Interviewer: How does a small helical protein grip a surface where greasy side chains lie among charged groups and exposed backbone? That is the problem posed by this site on an FG-GAP repeat protein from Bacteroidota.

The target sequence is: MRKESVKSLILLFFTFFSIGLTHFSCKDTSDIVETKDGIYQLSSITDTLHYLQIKTDSTFDQWELPYPIYQFQVGDIDNNGIQDLMVGVIKTTRFDRLFSKRLFIFQNYQGCVRPLWLGSRLSNPLIDFKFVNVHEGARIWSVELDKDDTYQVVEYKWHSFGLDYTKHIKKEIPLKEAYKFLNR

The starting 70-residue minibinder is: MMEELKKRIEEFIEEHLEAGLTENQIFELLVYQARQARDLDLDEFSKVLVEFVNTEETEKMAEEFIKNRQ

A model of the two together, with the target as the first chain:
Amino acid sequence: MRKESVKSLILLFFTFFSIGLTHFSCKDTSDIVETKDGIYQLSSITDTLHYLQIKTDSTFDQWELPYPIYQFQVGDIDNNGIQDLMVGVIKTTRFDRLFSKRLFIFQNYQGCVRPLWLGSRLSNPLIDFKFVNVHEGARIWSVELDKDDTYQVVEYKWHSFGLDYTKHIKKEIPLKEAYKFLNR
Amino acid sequence: MMEELKKRIEEFIEEHLEAGLTENQIFELLVYQARQARDLDLDEFSKVLVEFVNTEETEKMAEEFIKNRQ
């Protein structure tokens, strides 16, 4: 009796877990950020299909992102007083097959999702990033590959038509140490 | 310097074509950002923008920008 009940529970758990994993591979998850100029949302339909959305009192607009997403940040990177949307996407191109992580920046243009900068390259291959406000203004801090299986943390600022390198924050550190800068 | 600005705009155009934007969308984006830029000489930008005009639609955008510079 007790052995059969345990076996039945294990089998039922195994079957349910397998079914759940299969059904949950098509995720419907989202990140939501409220701003004074609208509600920003990254809606995940599948692991490779997302919608970047802006909803205001009177409008709704979205931009299709048919890519895996690894990061979503909100901040006023171009200092125009309106929060921007920074999305980490995984996208290969014929020139940059080795550097598949990209940083896309979108703006809220009168309630519409519009590109600001769909950049493909930083100083080194991108791993992850964060929007930060430093004393001097708005910045992006990136974790990038460095030499010999180490990592670097680099600061960028917005300058017409893209991001400009400002400085290295750290060089030649382990990944775990680099991520401490992003989790602050 | 005009050469640095031209190179920056060339790279911007190439990146956004690769991202799937049309030439008209890219010109619209360039003009929009130039109007909001605090670090851009609009006369130099106008001269560089004209160098990338190659359709009737982009010509109209460039002419409108030059006419309505801020």
């Amino acid at each position: 009796m007790r052995k059969e009940s345990v076996k039945s529970l294990i089998l039922l758990f195994f079957t349910f877990f397998s079914i759940g994993l299969t059904h949950f591979s098509c995720k419907d998850t989202s990140d939501i950020v409220e701003t004074k100029d609208g509600i920003y949302q990254l809606s995940s339909i599948t692991d490779t299909l997302h919608y970047l959305q802006i909803k205001t009192d009177s409008t709704f607009d979205q931009w299709e992102l048919p890519y895996p997403i690894y990061q979503f940040q909100v901040g006023d990177i171009d200092n125009n007083g309106i929060q921007d949307l920074m999305v980490g996407v995984i996208k290969t191109t014929r020139f940059d097959r080795l550097f598949s992580k990209r940083l896309f920046i979108f703006q809220n243009y009168q309630g519409c999702v519009r590109p600001l900068w769909l950049g493909s390259r930083l100083s080194n291959p991108l791993i992850d990033f964060k929007f930060v406000n430093v004393h001097e203004g708005a910045r992006i801090w990136s974790v990038e590959l460095d030499k010999d299986d180490t990592y670097q943390v680099v600061e960028y600022k917005w300058h017409s038509f893209g991001l400009d390198y400002t400085k290295h924050i750290k060089k030649e550190i382990p990944l775990k140490e680099a991520y401490k800068f992003l989790n602050r | 310097m005009m050469e640095e600005l031209k190179k920056r705009i060339e790279e911007f155009i190439e990146e956004h074509l690769e991202a799937g934007l049309t030439e008209n969308q890219i010109f619209e984006l360039l003009v929009y950002q130039a109007r909001q830029a605090r670090d851009l000489d609009l006369d130099e930008f106008s001269k560089v923008l004209v160098e990338f005009v190659n359709t009737e639609e982009t010509e109209k955008m460039a002419e409108e920008f030059i006419k309505n510079r801020q």

Designer: It has to cover the oily patches while giving buried polar groups a partner. The starting binder uses mainly its first two helices, facing the target's F161, W117, L118 and their neighbors. All structures and binding effects here are computed, and none has been tested by experiment. Each design is compared with the incumbent, the best so far.

Interviewer: What happens when the binder takes E18R, L29V and A34N?

Designer: Together they are predicted to destabilize the complex severely. In the starting binder, E18 rests against target T93, L29 covers target P115, and A34 grazes target F161. The new design has no reliable placement, so its contacts are unknown. A reversed charge, a shorter hydrophobe or a polar group near F161 could each be responsible.

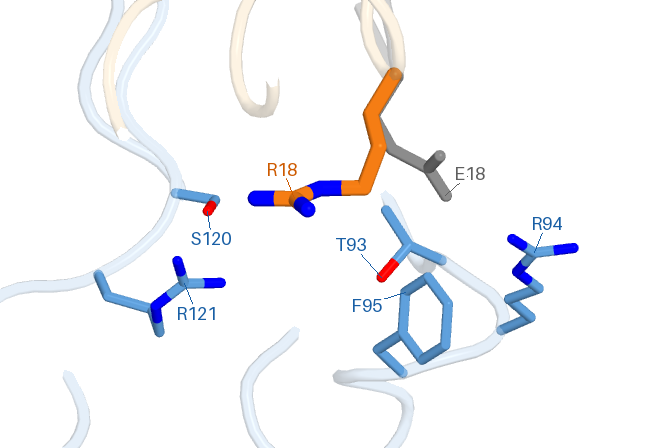
E18R is laid onto the earlier pose near target T93, R94, F95 and R121, with the old side chain gray, the new one orange and target residues blue. Each close-up shows one of several predicted models, with close polar atoms joined by dashes; the description keeps to bonds found in a majority of the models.

Interviewer: And R8F with L21Q?

Designer: That pair falls far behind in the prediction. Binder R8, on helix 1, forms a salt bridge with target D164 and hydrogen bonds to the backbone of H159 and S160, which phenylalanine cannot do. Binder L21, in a loop, gives target P115 a nonpolar neighbor. Both mutations plausibly spoil a chemical match, but the docking is too uncertain to say how.

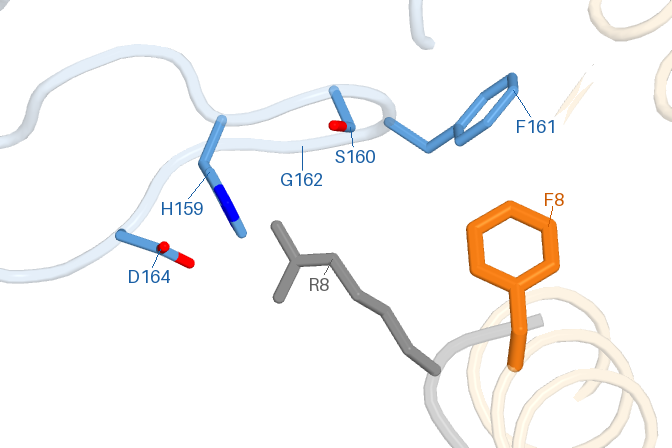
R8F is shown with target H159, S160, F161 and D164.

Interviewer: What about A19E and Y32E?

Designer: They are predicted to improve binding, and this design becomes the incumbent. On helix 1, A19 only touches target L118, whereas glutamate also reaches F104 and pairs with K91. On helix 2, position 32 gives up tyrosine's contact with target Q107, stays against Y109 and gains a salt bridge to R114. Both acids find positive partners, which probably explains the gain, though neither is tested alone.

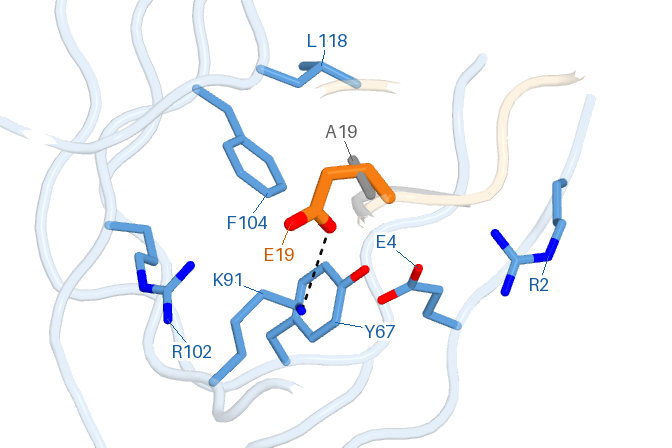
A19E is shown among target residues including K91, R102, F104 and L118.

Interviewer: How do E28L and L30M fare?

Designer: This design comes out ahead in the prediction and takes over as incumbent. On helix 2, position 28 only brushes target R114 before and after, and methionine at 30 meets target F161 as leucine does. Elsewhere, binder E15, E18 and E32 gain close contact with target R121, F95 and R114, respectively. The interface may settle more snugly, but the credit cannot be divided.

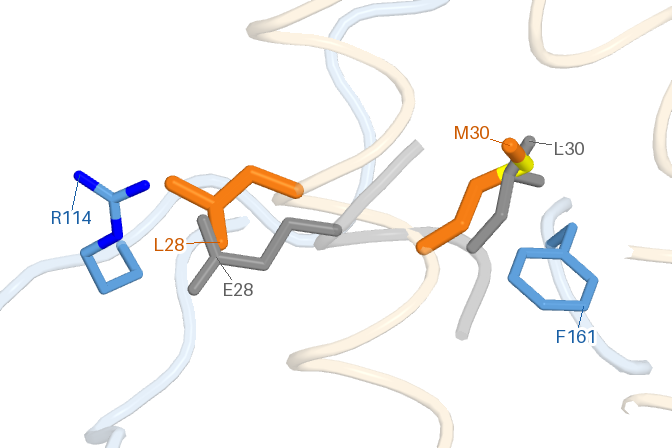
L30M and E28L are shown with target R114 and F161.

Interviewer: Suppose we make E11Q, E19D and F45L.

Designer: Binding is predicted to diminish sharply, and no dependable arrangement emerges. In the incumbent, E19 bridges target K91 and R102, a span that shorter aspartate may not manage. F45, on helix 3, lies against target F161, and leucine would offer less surface. E11 is only marginally near target R121, so the other mutations are likelier suspects.

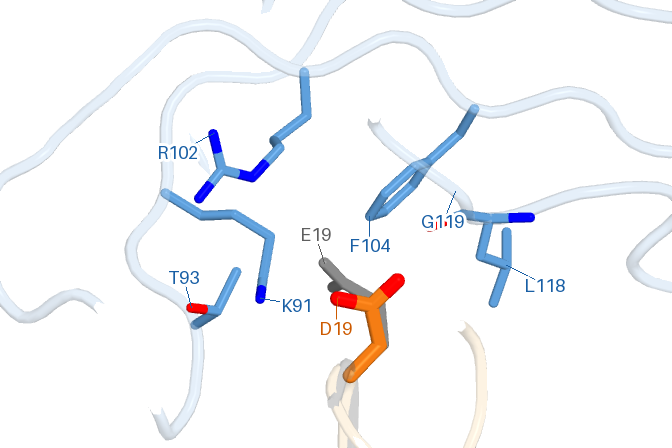
E19D is superimposed on the earlier pose near target K91, R102, F104 and L118.

Interviewer: What does E32D do by itself?

Designer: It is predicted to impair binding greatly. Aspartate keeps the salt bridge to target R114 but loses glutamate's snug contact with Y109 and R114. The two acids differ by one methylene, so charge alone seems insufficient here: the side chain apparently also needs the length to lie along its neighbors.

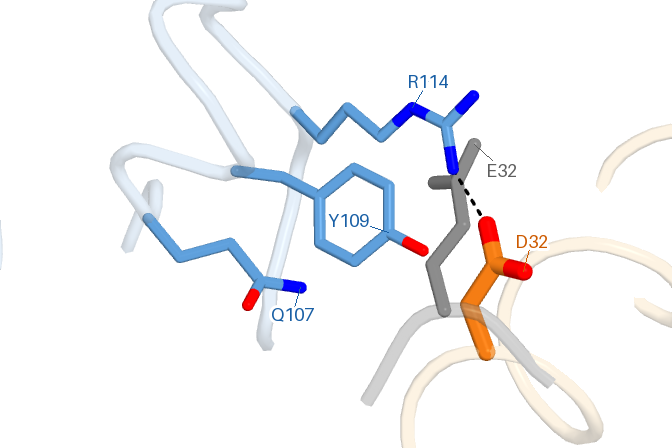
E32D is shown with target Q107, Y109 and R114.

Interviewer: And E18L combined with E32K?

Designer: The prediction puts that far behind the incumbent. Leucine at 18 preserves the contact with target F95. Lysine at 32 still lies on target Y109, but cannot pair with the like-charged R114. Binder R35 also loses Y109, and Q36 loses its bond to target N80, while R38 gains one to the backbone of target N79. Charge reversal is the likelier cause, though it isn't isolated.

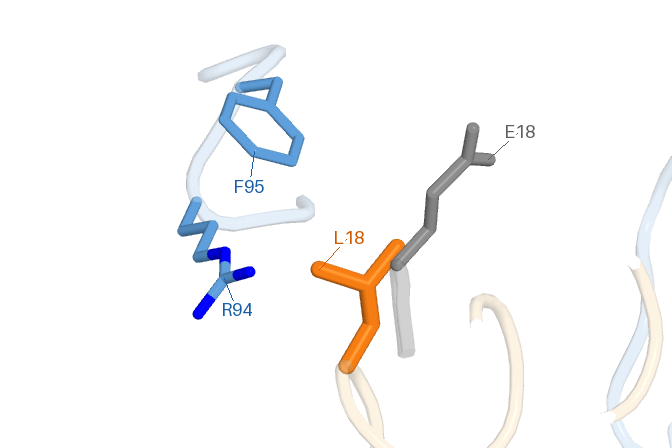
E18L is shown with target R94 and F95.

Interviewer: Where do Q33F, R35D and Q36M lead?

Designer: To a large predicted loss of binding, without a credible docked structure. These helix 2 residues all make hydrogen bonds in the incumbent: Q33 to the backbone of target L116, R35 to Y109, and Q36 to Q107, N80 and the backbone of N108. Phenylalanine and methionine cannot replace the amides, and aspartate is short and opposite in charge to arginine. Much of that network probably disappears.

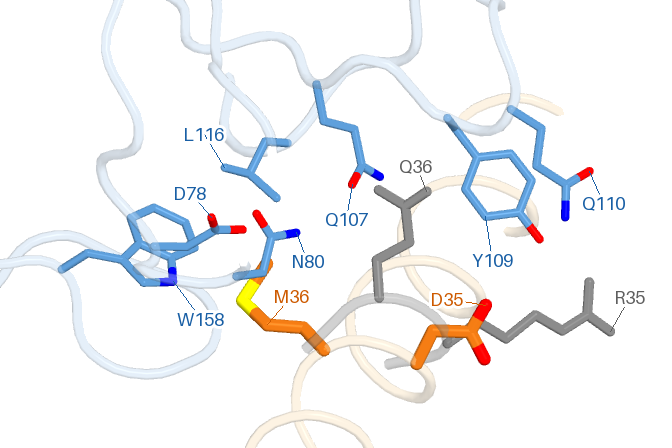
Q36M and R35D are overlaid on the earlier pose near target N80, Q107 and Y109.

Interviewer: What of E18Y with Q36A?

Designer: They are predicted to destabilize the complex substantially, leaving the binder's position unresolved. Tyrosine adds bulk where binder E18 meets target F95. Alanine removes the amide that reaches target Q107 and N108, along with the length that covers Y109. That again casts suspicion on losing Q36, although the tyrosine may contribute.

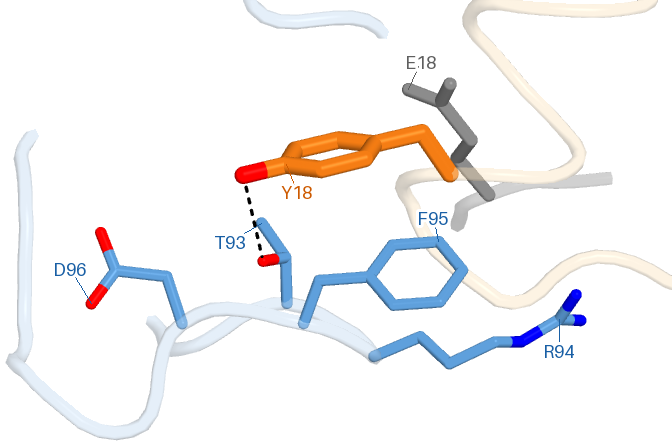
E18Y is shown with target T93, R94, F95 and D96.

Interviewer: How about T58Q?

Designer: It is predicted to boost binding, so the incumbent now carries it. Position 58 is on helix 4, and neither residue keeps any contact with the target. Glutamine generally suits a helix better than branched threonine, so it might steady the fold, but the contacts don't explain the gain.

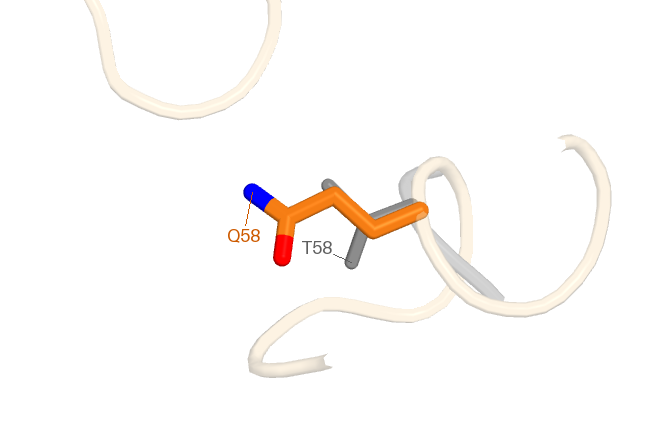
T58Q is shown with no target residue close enough to draw.

Interviewer: And E56P?

Designer: That comes out behind in the prediction. This helix 4 position has no lasting target contact either way, yet binder E19 loses touch with target L118. Proline restricts the backbone, so a small shift might travel through the fold.

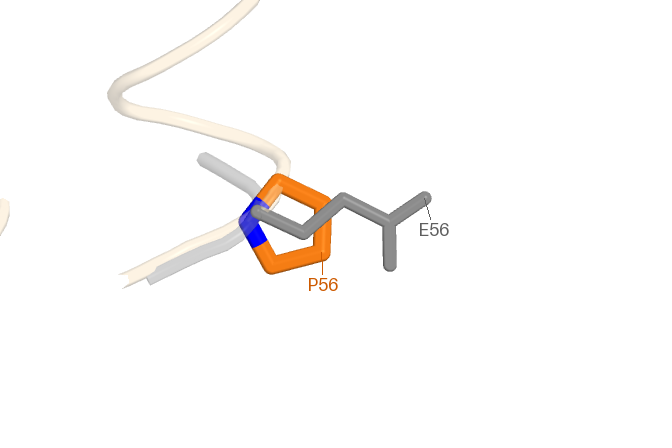
E56P is shown with no target residue nearby.

Interviewer: What follows from E14Q and L40A?

Designer: A steep predicted drop in binding. Neutralizing E14 on helix 1 removes its salt bridge to target R121, and trimming loop residue L40 removes its contact with target F161. Binder E19 also slips off target F104 and L118, while E15 trades its hydrogen bond to W117 for other contacts. Binder R8 gains a bond to the target's S160 backbone, but that apparently doesn't compensate.

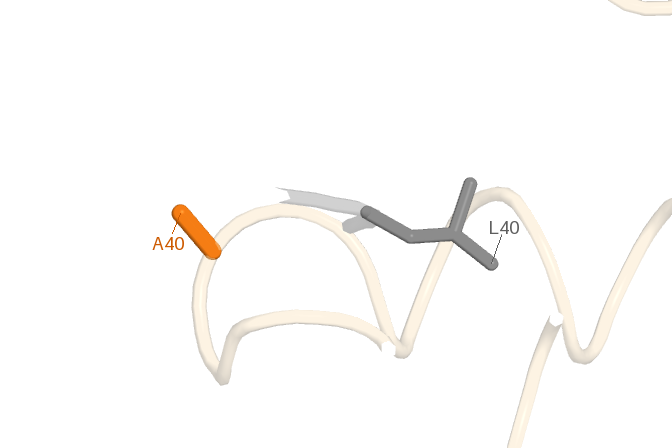
L40A is shown with the old binder laid onto the new pose and no target residue close enough to draw.

Interviewer: Take R8K, H16Q and E19R.

Designer: These are predicted to impair binding severely, and the binding mode becomes uncertain. Arginine at 19 would face the target's positive K91 and R102, making repulsion an obvious suspect. Lysine at 8 keeps the charge but has fewer ways to hydrogen bond. Glutamine at 16 lacks the histidine ring that sits against target W117 and L118, where H16 also bonds to the L118 backbone.

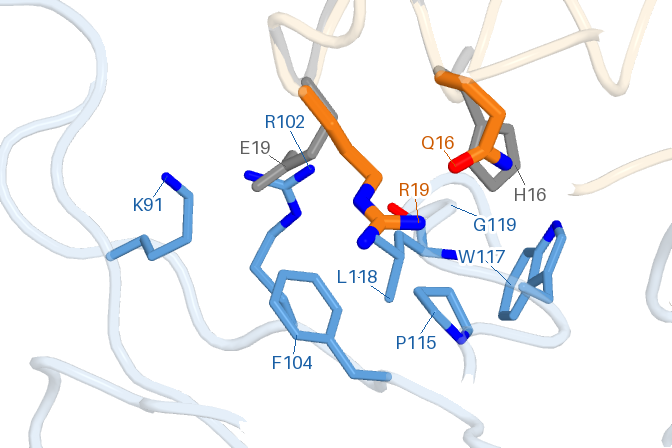
E19R and H16Q are placed on the earlier pose near target K91, R102, W117 and L118.

Interviewer: What is the effect of V53A?

Designer: Binding is predicted to diminish. Neither valine nor alanine at this loop position holds a target contact, and binder R8 actually gains a hydrogen bond to the target's S160 backbone. The interface offers no explanation; perhaps valine supports the binder's own fold.

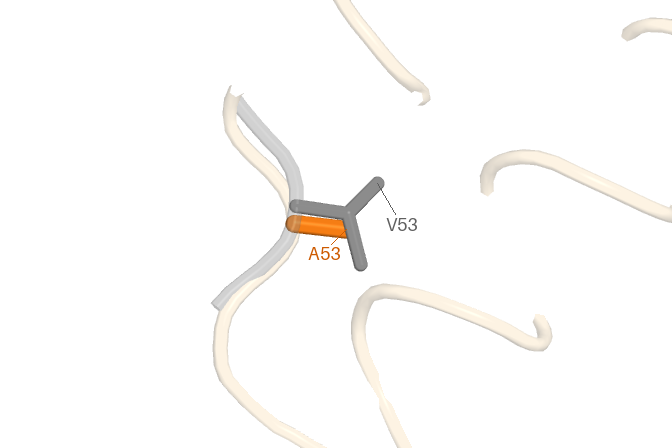
V53A is shown without any nearby target residue.

Interviewer: And E15Y together with L40F?

Designer: That design trails far behind in the prediction and finds no convincing fit. Binder E15 hydrogen bonds to target W117 and pairs with R121, so tyrosine sacrifices a useful-looking charge. Phenylalanine at 40 stays hydrophobic but may crowd target F161. Either could be the trouble.

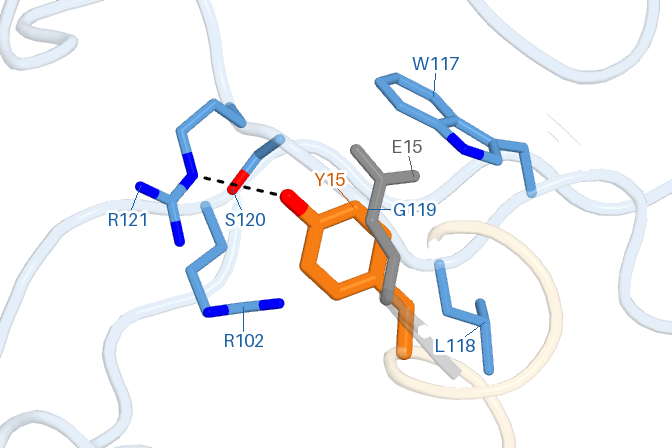
E15Y is shown with target residues including W117, G119 and R121.

Interviewer: How does the binder take Q36K and F45W?

Designer: They are predicted to destabilize the complex strongly, with no trustworthy geometry to inspect. Glutamine's amide both donates and accepts hydrogen bonds, whereas lysine's amine only donates, which may not suit target Q107 and N108. Tryptophan at 45 may be too large beside target F161.

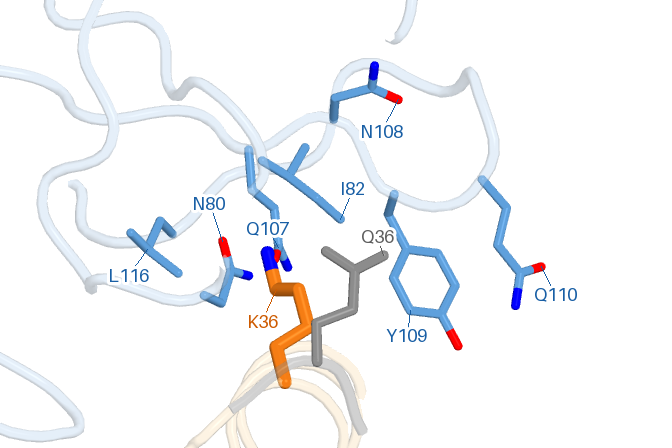
Q36K is mapped onto the earlier pose near target N80, Q107, N108 and Y109.

Interviewer: What about L29I, A37S and E59K?

Designer: They are predicted to stabilize the complex, and all three pass into the incumbent. Isoleucine covers target P115 as leucine does, with the same size but different branching. Positions 37, in a loop, and 59, on helix 4, make no persistent target contact before or after. Binder R8 gains the S160 backbone bond, but it also does so in losing designs, so the cause remains unclear.

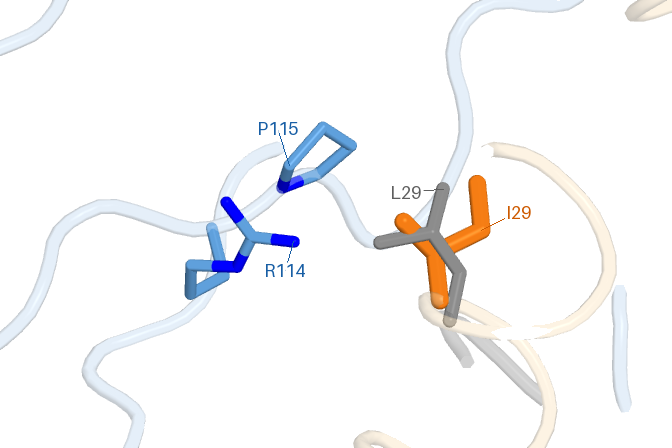
L29I is shown with target R114 and P115.

Interviewer: And R38E?

Designer: It is predicted to diminish binding greatly. Loop residue R38 lies against target N80 and donates a hydrogen bond to its backbone; glutamate loses both interactions. The binder also seems to shift: L5 leaves target F161, E14 swaps target R121 for R94, and E18 pairs with target K91. As this mutation stands alone, R38 looks like an anchor for that edge.

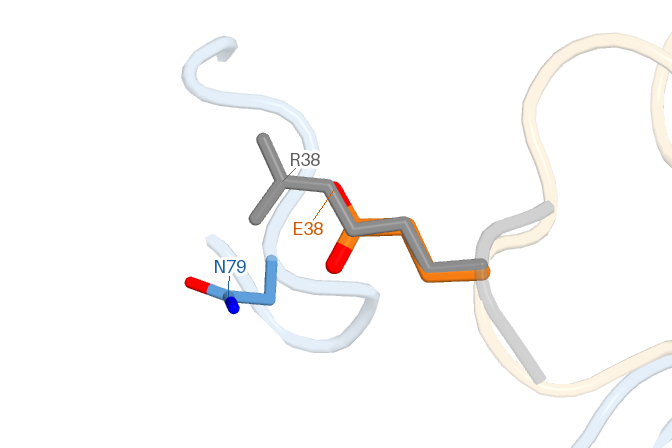
R38E is shown near target N79, with the old binder laid onto the new pose.

Interviewer: Which design is best overall?

Designer: The one carrying A19E, E28L, L29I, L30M, Y32E, A37S, T58Q and E59K. It comes out far ahead of the start in the prediction, with a confidently modeled interface.

Its sequence is: MMEELKKRIEEFIEEHLEEGLTENQIFLIMVEQARQSRDLDLDEFSKVLVEFVNTEEQKKMAEEFIKNRQ

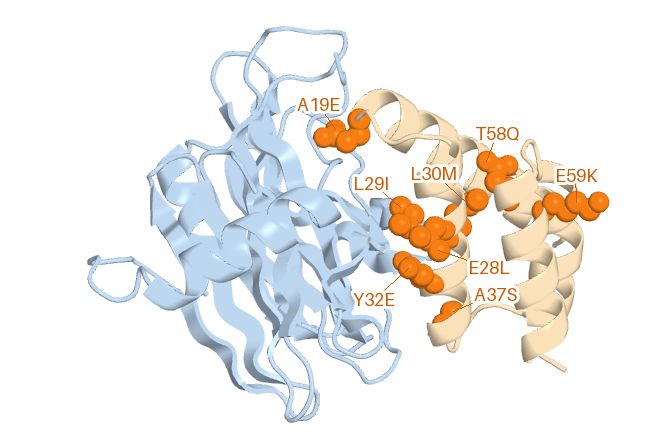
The whole final complex shows the target in pale blue, the binder in pale orange and the side chains that differ from the start as orange spheres.

Interviewer: So what does this target want from a binder?

Designer: The predictions favor a hydrophobic cradle for target F161, built from binder L5, I9, F12, M30, L40 and F45. F12 and H16 cover target W117, and I29 covers P115. Around these, they favor glutamates facing positive target residues: binder 19 for K91 and R102, 32 for R114, and 14, 15 and 18 near R121. They also favor hydrogen-bonding side chains that reach the target's backbone: arginine at 8, which pairs with D164 too, glutamine at 33 and 36, and arginine at 38.

The clearest things to avoid are shortening E32 and reversing the charge of R38, each costly alone in the models, with milder warnings against E56P and V53A. Combined mutations suggest, less certainly, avoiding positive charge at 19 or 32, replacing Q36, or resizing residues 40 and 45 beside target F161.